Target: a DUF2187 domain-containing protein from Loigolactobacillus, possibly a single domain of it: MAQSNHTAPEENEQSRRFTAGDQVQITKEQGIPDCIGTITKKYVNSALVKLEAGGKITPKIMEEINGRYVVSYRHLQKVQSEPENA

Starting nanobody, numbered sequentially along the chain: QVQLQESGGGLVQAGGSLRLSCAASGSISSDGWMTWYRQAPGKQREWVATMNGDGGKYYASSVEGRFTLSRDNAKNTVYLQMNSLKPEDTAVYYCNLFQNLVLYWGQGTQVTVSS

In silico complex, binder last:
């Protein structure tokens, strides 16, 4: 069993849709264009997302935000991945 | 239900050129995008370049000016023209397609640049 002390924030209906490690699409978030990322930490109403370069994320944007952005759950949707070796 | 097929990898001397192809079995939507990544042994997968369905093109700083994306809409194929290749460009290159909340991956093609 893990020995780490994690204090999970309060969960709500939107928060329960997501888990750390999920790939997500970000849409309609003020301050960044539509993009894909991976949730690294959950908060009550938002998640910290490590952004993937690509889509409409320019290198300038990636540098300005250090590759991470806090995004409201209502602007996230889970992304499904097809198997890489299929 | 899209399948991706990569081709064009191989062995080339430094300074040389290769053109990679990523063919999709179906249409690329106007809000989808096709991305090239690469992964060298022992390293994390690295973003290389992305073409949006509307034709926007974006490049990692390490390849900008040397690599060029293009597409053939009739064949649902995106190309990565790689010029002025360096040994540090050696990697397996993967394409993927993101559309309709699904990421599709190709199998990868090996690019080896000898010094």
């Amino acid at each position: 069993m893990a020995q780490s002390n994690h204090t999970a924030p309060e969960e709500n209906e939107q928060s329960r849709r997501f888990t750390a490690g999920d790939q997500v699409q970000i849409t309609k978030e003020q301050g960044i264009p539509d993009c894909i990322g991976t949730i690294t930490k959950k908060y009550v109403n938002s998640a910290l997302v490590k952004l993937e370069a690509g889509g409409k994320i320019t290198p300038k944007i990636m540098e300005e935000i250090n590759g991470r952005y806090v995004v409201s759950y209502r602007h996230l949707q889970k992304v499904q991945s097809e198997p890489e070796n299929a | 239900q899209v399948q991706l097929q990569e081709s064009g990898g191989g062995l080339v001397q430094a300074g040389g050129s290769l053109r990679l192809s990523c063919a999709a079995s179906g249409s690329i939507s106007s809000d989808g995008w096709m991305t090239w990544y690469r992964q060298a042994p022992g390293k994390q997968r690295e973003w290389v370049a992305t073409m949006n369905g509307d034709g926007g093109k974006y490049y990692a700083s390490s390849v900008e000016g040397r690599f060029t994306l293009s597409r053939d809409n009739a064949k649902n194929t995106v190309y990565l023209q790689m010029n002025s290749l360096k040994p540090e460009d050696t990697a397996v290159y993967y394409c993927n397609l993101f559309q309709n909340l699904v990421l599709y991956w190709g199998q990868g093609t090996q690019v080896t640049v000898s010094s």

All structures and binding effects here come from computation, and none has been measured.

## Round 1

Is the F98R version a better binder than the starting design, the first reference?

Prediction: No, it is a poorer binder. Phe98, in the binder's CDR3, rests on the target's Gln25, Ile36 and Val79. With arginine there, no reliable complex emerges, probably because this largely nonpolar patch suits a ring better than a charge.

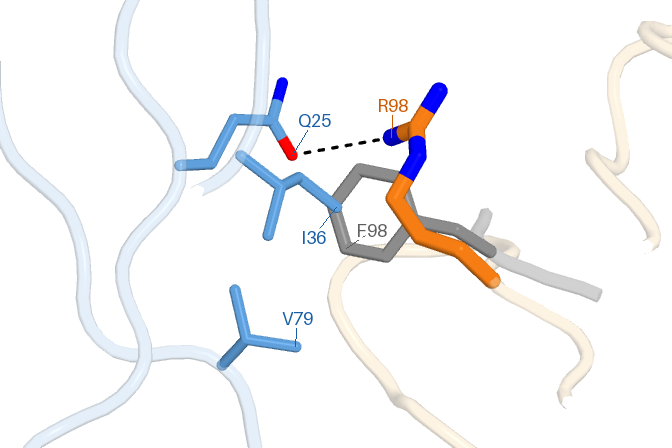
F98R beside target Gln25, Ile36 and Val79, with the old side chain gray, the new one orange and target residues blue. The close-ups each come from a single predicted structure, whose polar contacts are dashed; the description keeps to bonds found in a majority of the models.

## Round 2

After L103H + Y104H, how well does this binder bind?

Prediction: Probably less well than before. In CDR3, Leu103 touches the target's Val79 and Ser81 and forms backbone hydrogen bonds with Gln80 and Glu82, as if pairing with that strand. Binder Tyr104 lies against target Glu82. The variant's placement is uncertain, and either histidine could be responsible.

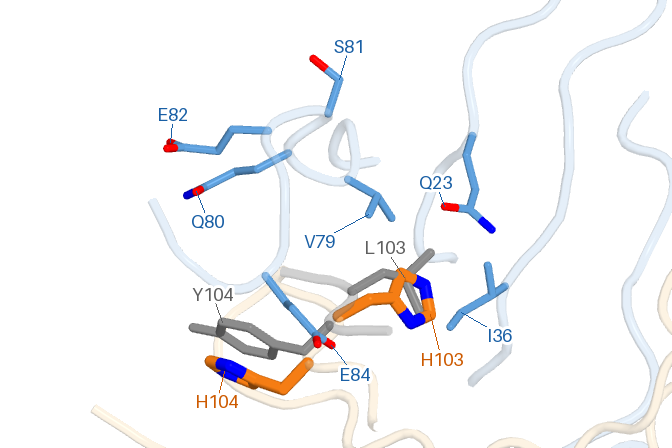
L103H + Y104H near target Val79, Gln80, Ser81 and Glu82.

## Round 3

Good or bad for binding: N52L + L101D?

Prediction: Bad. Binder Asn52, in CDR2, only grazes target Gly55 and Lys56. Leu101, in CDR3, contacts the target's Gln25 and Gln77 and bonds backbone to backbone with Gln80. The variant finds no clear position. Burying aspartate's charge may be costly, though the changes are not separated.

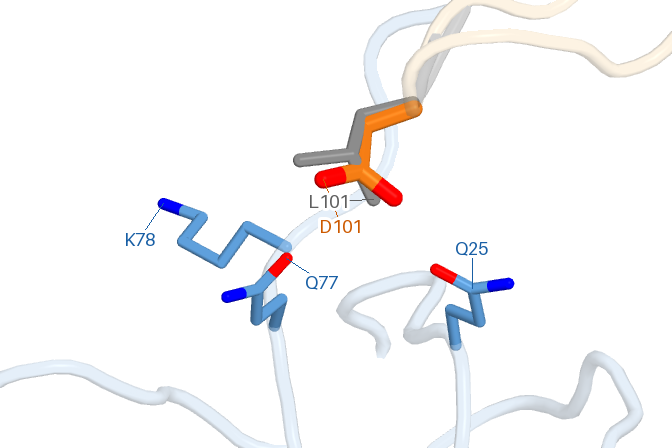
L101D, overlaid on the reference pose, near target Gln25, Gln77 and Lys78.

## Round 4

For binding to the target, is T50A + F98S + Y104S an upgrade or a downgrade?

Prediction: A downgrade. Each change shrinks a contacting binder side chain: Thr50 in CDR2 against target Gly54, Phe98 against the Ile36 patch, and Tyr104 against Glu82. Their combined loss of surface may explain why the complex becomes uncertain.

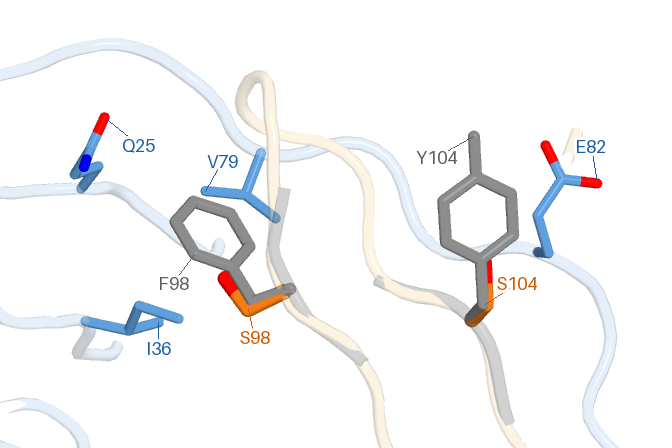
F98S + Y104S, overlaid on the reference pose, near target Gln25, Ile36, Val79 and Glu82.

## Round 5

If the binder carried L101G + L103F + Y104M, would its binding get stronger?

Prediction: No, it would weaken. All three positions line the target's strand from Gln77 to Glu82. Glycine removes a side chain and loosens the backbone, phenylalanine adds bulk, and methionine replaces a ring. Without a dependable model of the complex, their effects cannot be untangled.

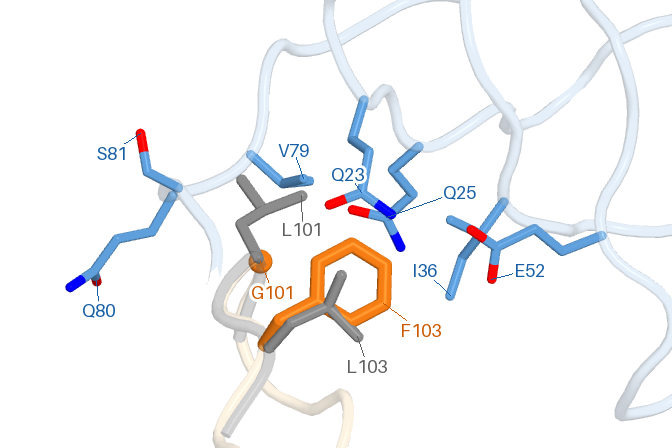
L101G + L103F near target Gln25, Ile36, Val79 and Gln80.

## Round 6

Does Y58R hurt or help binding to the target?

Prediction: It helps. Binder Tyr58, in CDR2, lies against target Gly55, Lys56 and Thr58. Arginine instead runs along the target's Ile57, Thr58 and Pro59 and hydrogen-bonds to the Ile57 backbone. Its length and hydrogen-bond donors seem to suit this loop, outweighing the loss of binder Arg45's salt bridge to target Glu84 and Leu103's contact with Ser81. This variant becomes the reference.

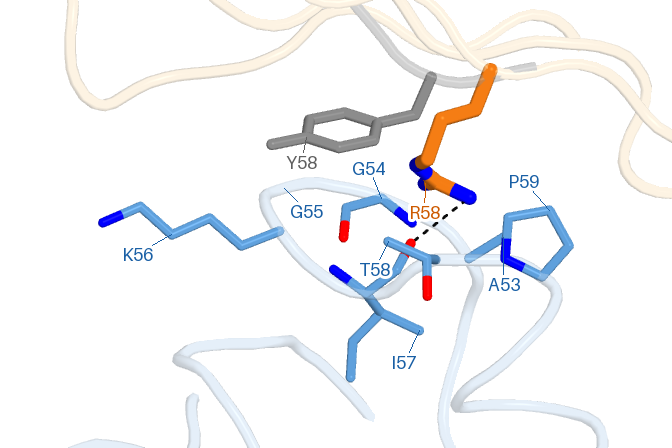
Y58R beside target residues Ala53 through Pro59.

## Round 7

Is the L103Q version a better binder than the reference?

Prediction: No, it is a far poorer binder. Glutamine could in principle keep Leu103's backbone bonds to target Gln80 and Glu82, yet no convincing complex forms. The side chain evidently matters too, perhaps by holding this part of CDR3 against the strand.

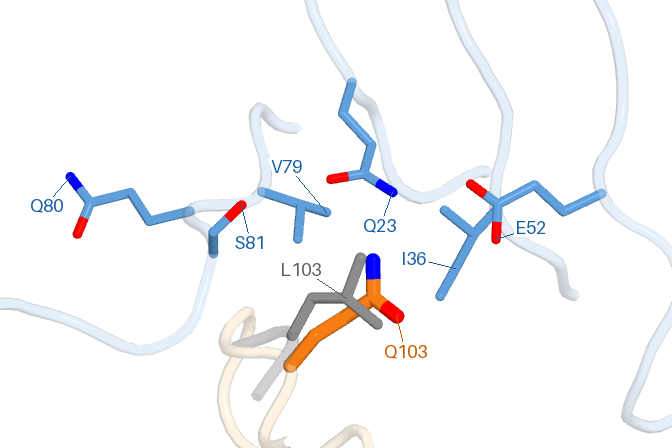
L103Q near target Gln23, Ile36, Glu52 and Val79.

## Round 8

After Y59S + L103Q, how well does this binder bind?

Prediction: Probably much less well than before. Binder Tyr59, in CDR2, only brushes target Pro59, so serine has little contact to lose. The variant cannot be placed reliably, and L103Q alone is enough to account for that.

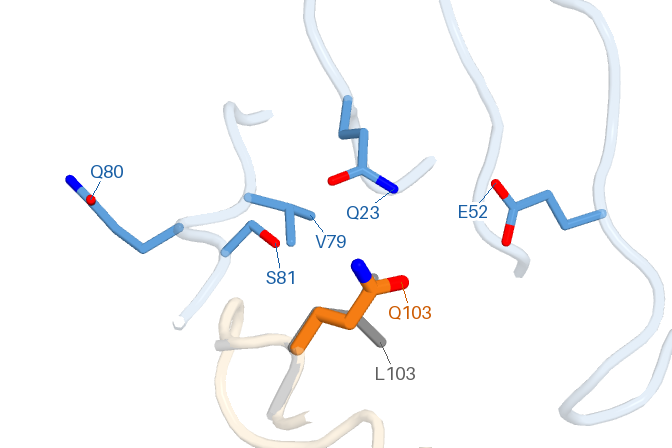
L103Q, overlaid on the reference pose, near target Gln23, Glu52 and Val79.

## Round 9

Good or bad for binding: Y59W + L103I?

Prediction: Very bad. Tryptophan enlarges a peripheral binder residue near target Pro59. Isoleucine keeps binder position 103 nonpolar but branches closer to the backbone that pairs with target Gln80 and Glu82. The docking is uncertain. Shape may matter at 103, although tryptophan could also be responsible.

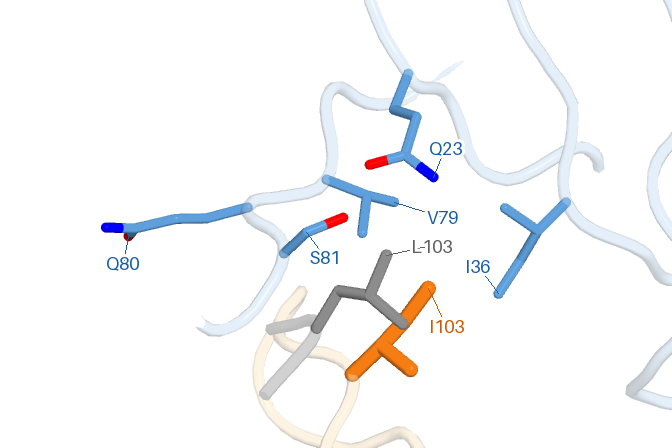
L103I near target Gln23, Ile36, Val79 and Gln80.

## Round 10

Is Y59M + L103Q an upgrade or a downgrade for binding?

Prediction: A large downgrade. Methionine replaces the binder ring that skims target Pro59, while glutamine again displaces the leucine at the strand pairing. No settled pose results. Since L103Q does this by itself, the round says little about methionine.

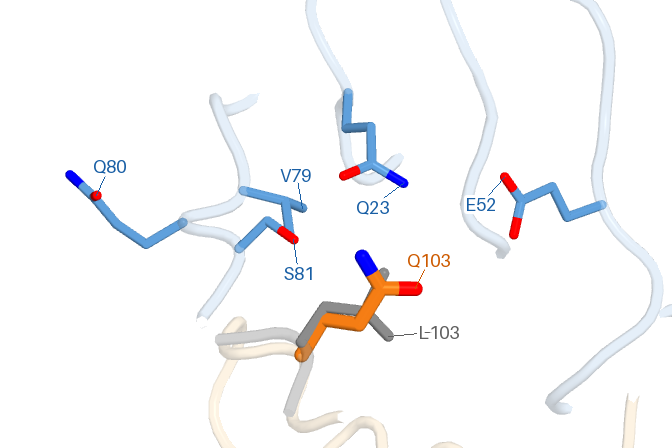
L103Q, overlaid on the reference pose, near target Val79, Gln80 and Ser81.

## Round 11

If the binder carried W33I + T35W, would its binding get stronger?

Prediction: No, it would weaken sharply. In CDR1, Trp33 covers the target's Cys35, Ile36, Gly54 and Gly55, while binder Thr35 hardly reaches target Ala53. The variant has no trustworthy pose. Isoleucine may cover too little surface, or the new tryptophan may crowd the target's loop.

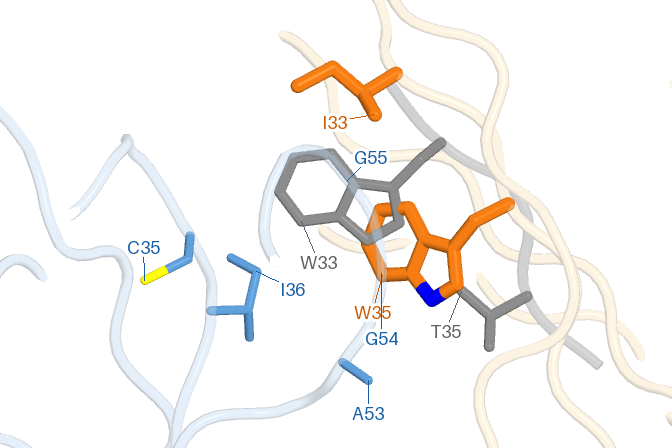
W33I + T35W near target Cys35, Ile36, Ala53, Gly54 and Gly55.

## Round 12

Does R58Y + L103R hurt or help binding?

Prediction: Neither, so the reference stays. The restored binder Tyr58 contacts target Gly55 and Lys56 but gives up the bond to Ile57, and other contacts around this loop shift. Binder Arg103 keeps the backbone pairing, lies on target Val79 and Ser81, and forms a salt bridge with target Glu52.

That bridge plausibly offsets the loss of Arg58. Position 103 can thus accept a charge, apparently when the side chain is long enough to reach a partner.

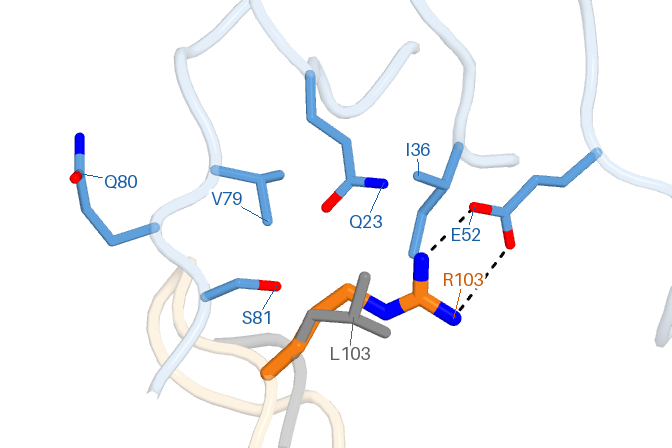
L103R near target Glu52, Val79, Gln80 and Ser81.

## Round 13

Is the V102I + Y104H version a better binder than the reference?

Prediction: Yes, it is the better binder. In CDR3, Val102 and Tyr104 both rest against target Glu82. Isoleucine keeps its contact with a slightly larger side chain, while histidine hydrogen-bonds to the glutamate. A donor suits an acidic partner, but either change could supply the gain. Both enter the reference.

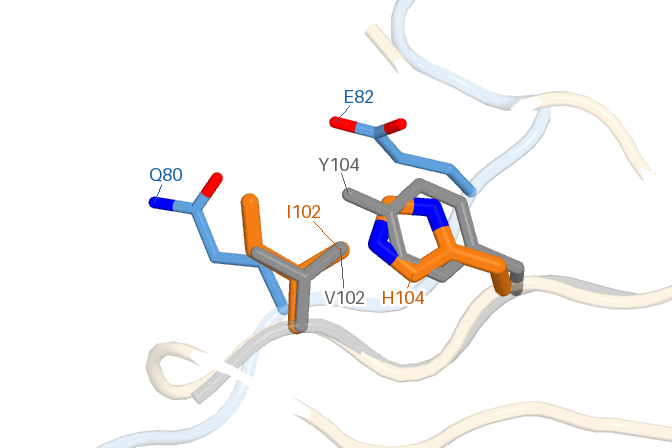
V102I + Y104H beside target Gln80 and Glu82.

## Round 14

After Y59M + L103Q + H104Y, how well does this binder bind?

Prediction: Probably far less well than before. Binder Leu103 now nestles against the target's Gln23, Ile36 and Val79, His104 bonds to Glu82, and Tyr59 remains marginal. Replacing them leaves the complex unresolved, with L103Q the leading suspect given round 7.

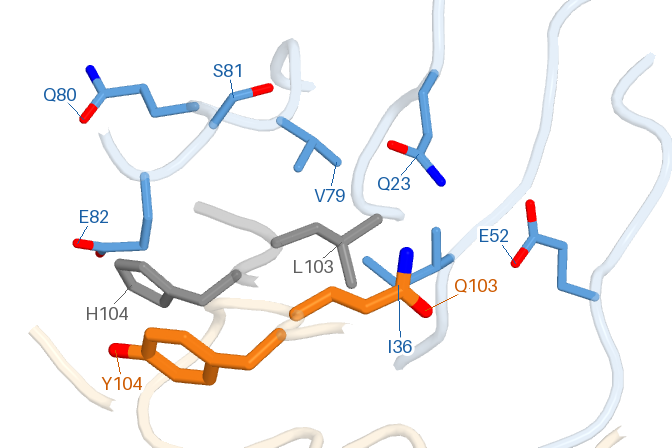
L103Q + H104Y near target Gln23, Ile36, Val79 and Glu82.

## Round 15

Good or bad for binding: T35M + N52D + Y59M?

Prediction: Good. Binder Met35 settles against target Gly54, which threonine only grazes. Binder Asp52 gives up asparagine's hydrogen bond to the target's Gly55 backbone and just brushes Lys56, while binder Met59 makes no lasting contact.

Nearby, binder Thr50 moves off target Gly54 and gains a bond to the Gly55 backbone as Arg58 loses one. Binder Trp33 and Trp47 gain contact with target Asp34 and Gly54, respectively. A closer fit around the loop may explain the gain, though no single change can be credited. All three are carried forward.

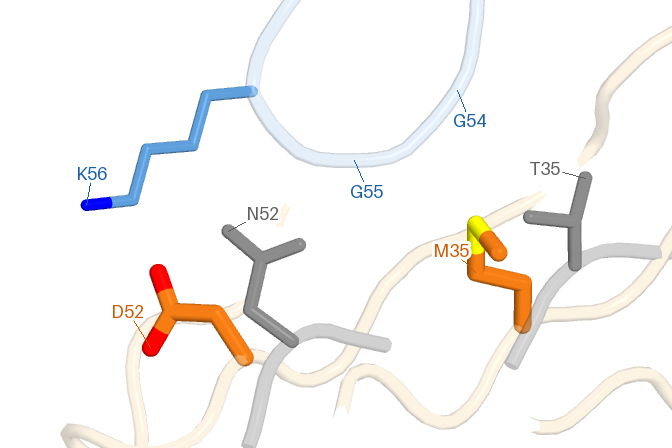
T35M + N52D beside target Gly54, Gly55 and Lys56.

## Round 16

For binding, is F98V + L103N an upgrade or a downgrade?

Prediction: A steep downgrade. Binder Phe98 and Leu103 share the target's Ile36 and Val79. Valine is smaller than the ring, and asparagine is short and polar, so together they probably leave this patch poorly covered. No firm binding position is found.

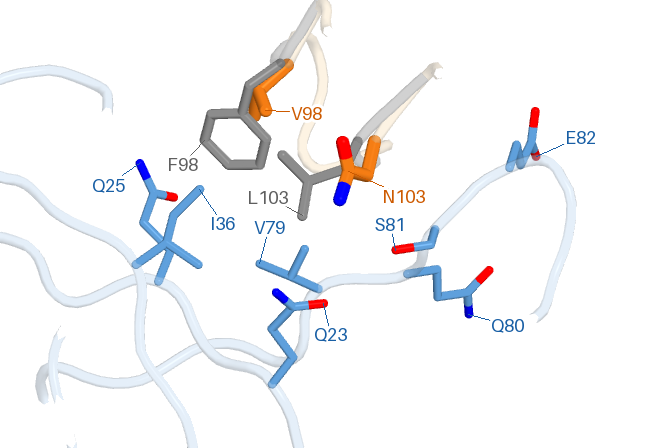
F98V + L103N, overlaid on the reference pose, near target Gln25, Ile36 and Val79.

## Round 17

If the current reference carried F98R, would its binding get stronger?

Prediction: No, it would weaken greatly. This time the complex can be modelled. Binder Arg98 touches target Gln25 and Ile36 and hydrogen-bonds to Gln25, but loses phenylalanine's contact with Val79. Binder Trp33 gains contact with target Cys35, while Trp105 loses its backbone bond to Glu82. The new hydrogen bond apparently cannot repay the lost nonpolar packing and strand pairing.

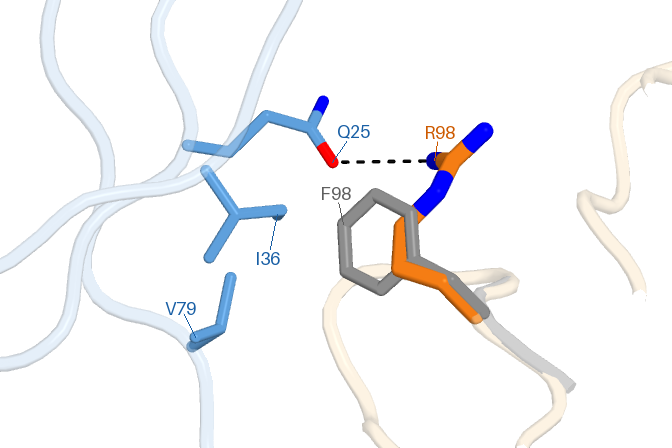
F98R beside target Gln25, Ile36 and Val79.

## Round 18

Does W33R + T50S + L101F hurt or help binding?

Prediction: It hurts badly. Binder Trp33 spans target Asp34, Ile36 and Gly55, Thr50 bonds to the Gly55 backbone, and Leu101 fits against Gln25 and Gln77. The changes bring a charge, remove a methyl group and add bulk, respectively. With the pose in doubt, any of them could contribute.

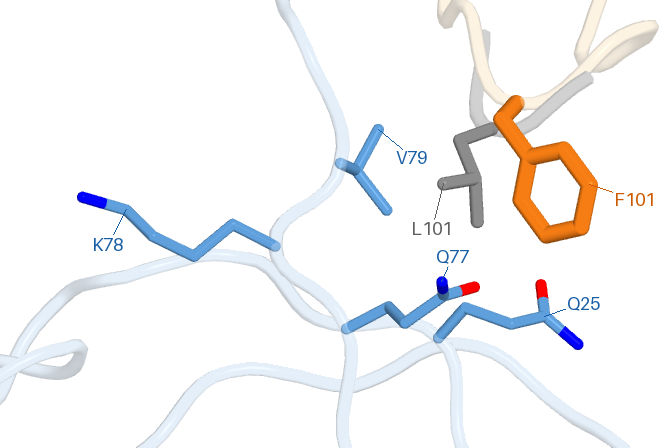
L101F near target Gln25, Gln77, Lys78 and Val79.

## The resulting design

The best design comes from round 15 and carries T35M + N52D + Y58R + Y59M + V102I + Y104H. Its interface is modelled with confidence, and it is predicted to bind far better than the start.

Its sequence is: QVQLQESGGGLVQAGGSLRLSCAASGSISSDGWMMWYRQAPGKQREWVATMDGDGGKRMASSVEGRFTLSRDNAKNTVYLQMNSLKPEDTAVYYCNLFQNLILHWGQGTQVTVSS

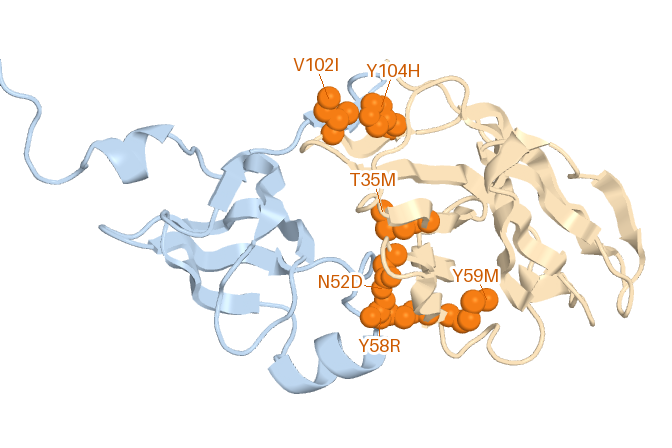
The whole final complex, with the target pale blue, the binder pale orange and side chains that differ from the start as orange spheres.

## What the target wants

The predictions favor a binder whose Leu101, Leu103 and Trp105 pair through their backbones with the target's strand at Gln80 and Glu82, while Trp33, Phe98 and Leu103 cover the nonpolar patch formed by target Ile36 and Val79. Position 98 appears to need its ring. At 103, leucine serves well, and the only replacement seen to be tolerated is arginine reaching target Glu52. Binder Ile102 and His104 are favored together beside target Glu82, although the histidine's bond is not evident in the final model.

Along the target's loop from Ala53 to Pro59, the predictions favor packing from binder Met35 and Trp47, a hydrogen-bonding side chain at Thr50, and a long arginine at 58. That arginine is the only single change with a predicted gain, though its contacts shift between designs. Binder positions 52 and 59 end up peripheral and accept aspartate and methionine alongside Met35.

The clearest changes to avoid are arginine at binder position 98 and glutamine at 103. Smaller residues at 98, other replacements at 103, and changes to Trp33 or Leu101 also accompany weaker predicted binding, but are tested only in combinations.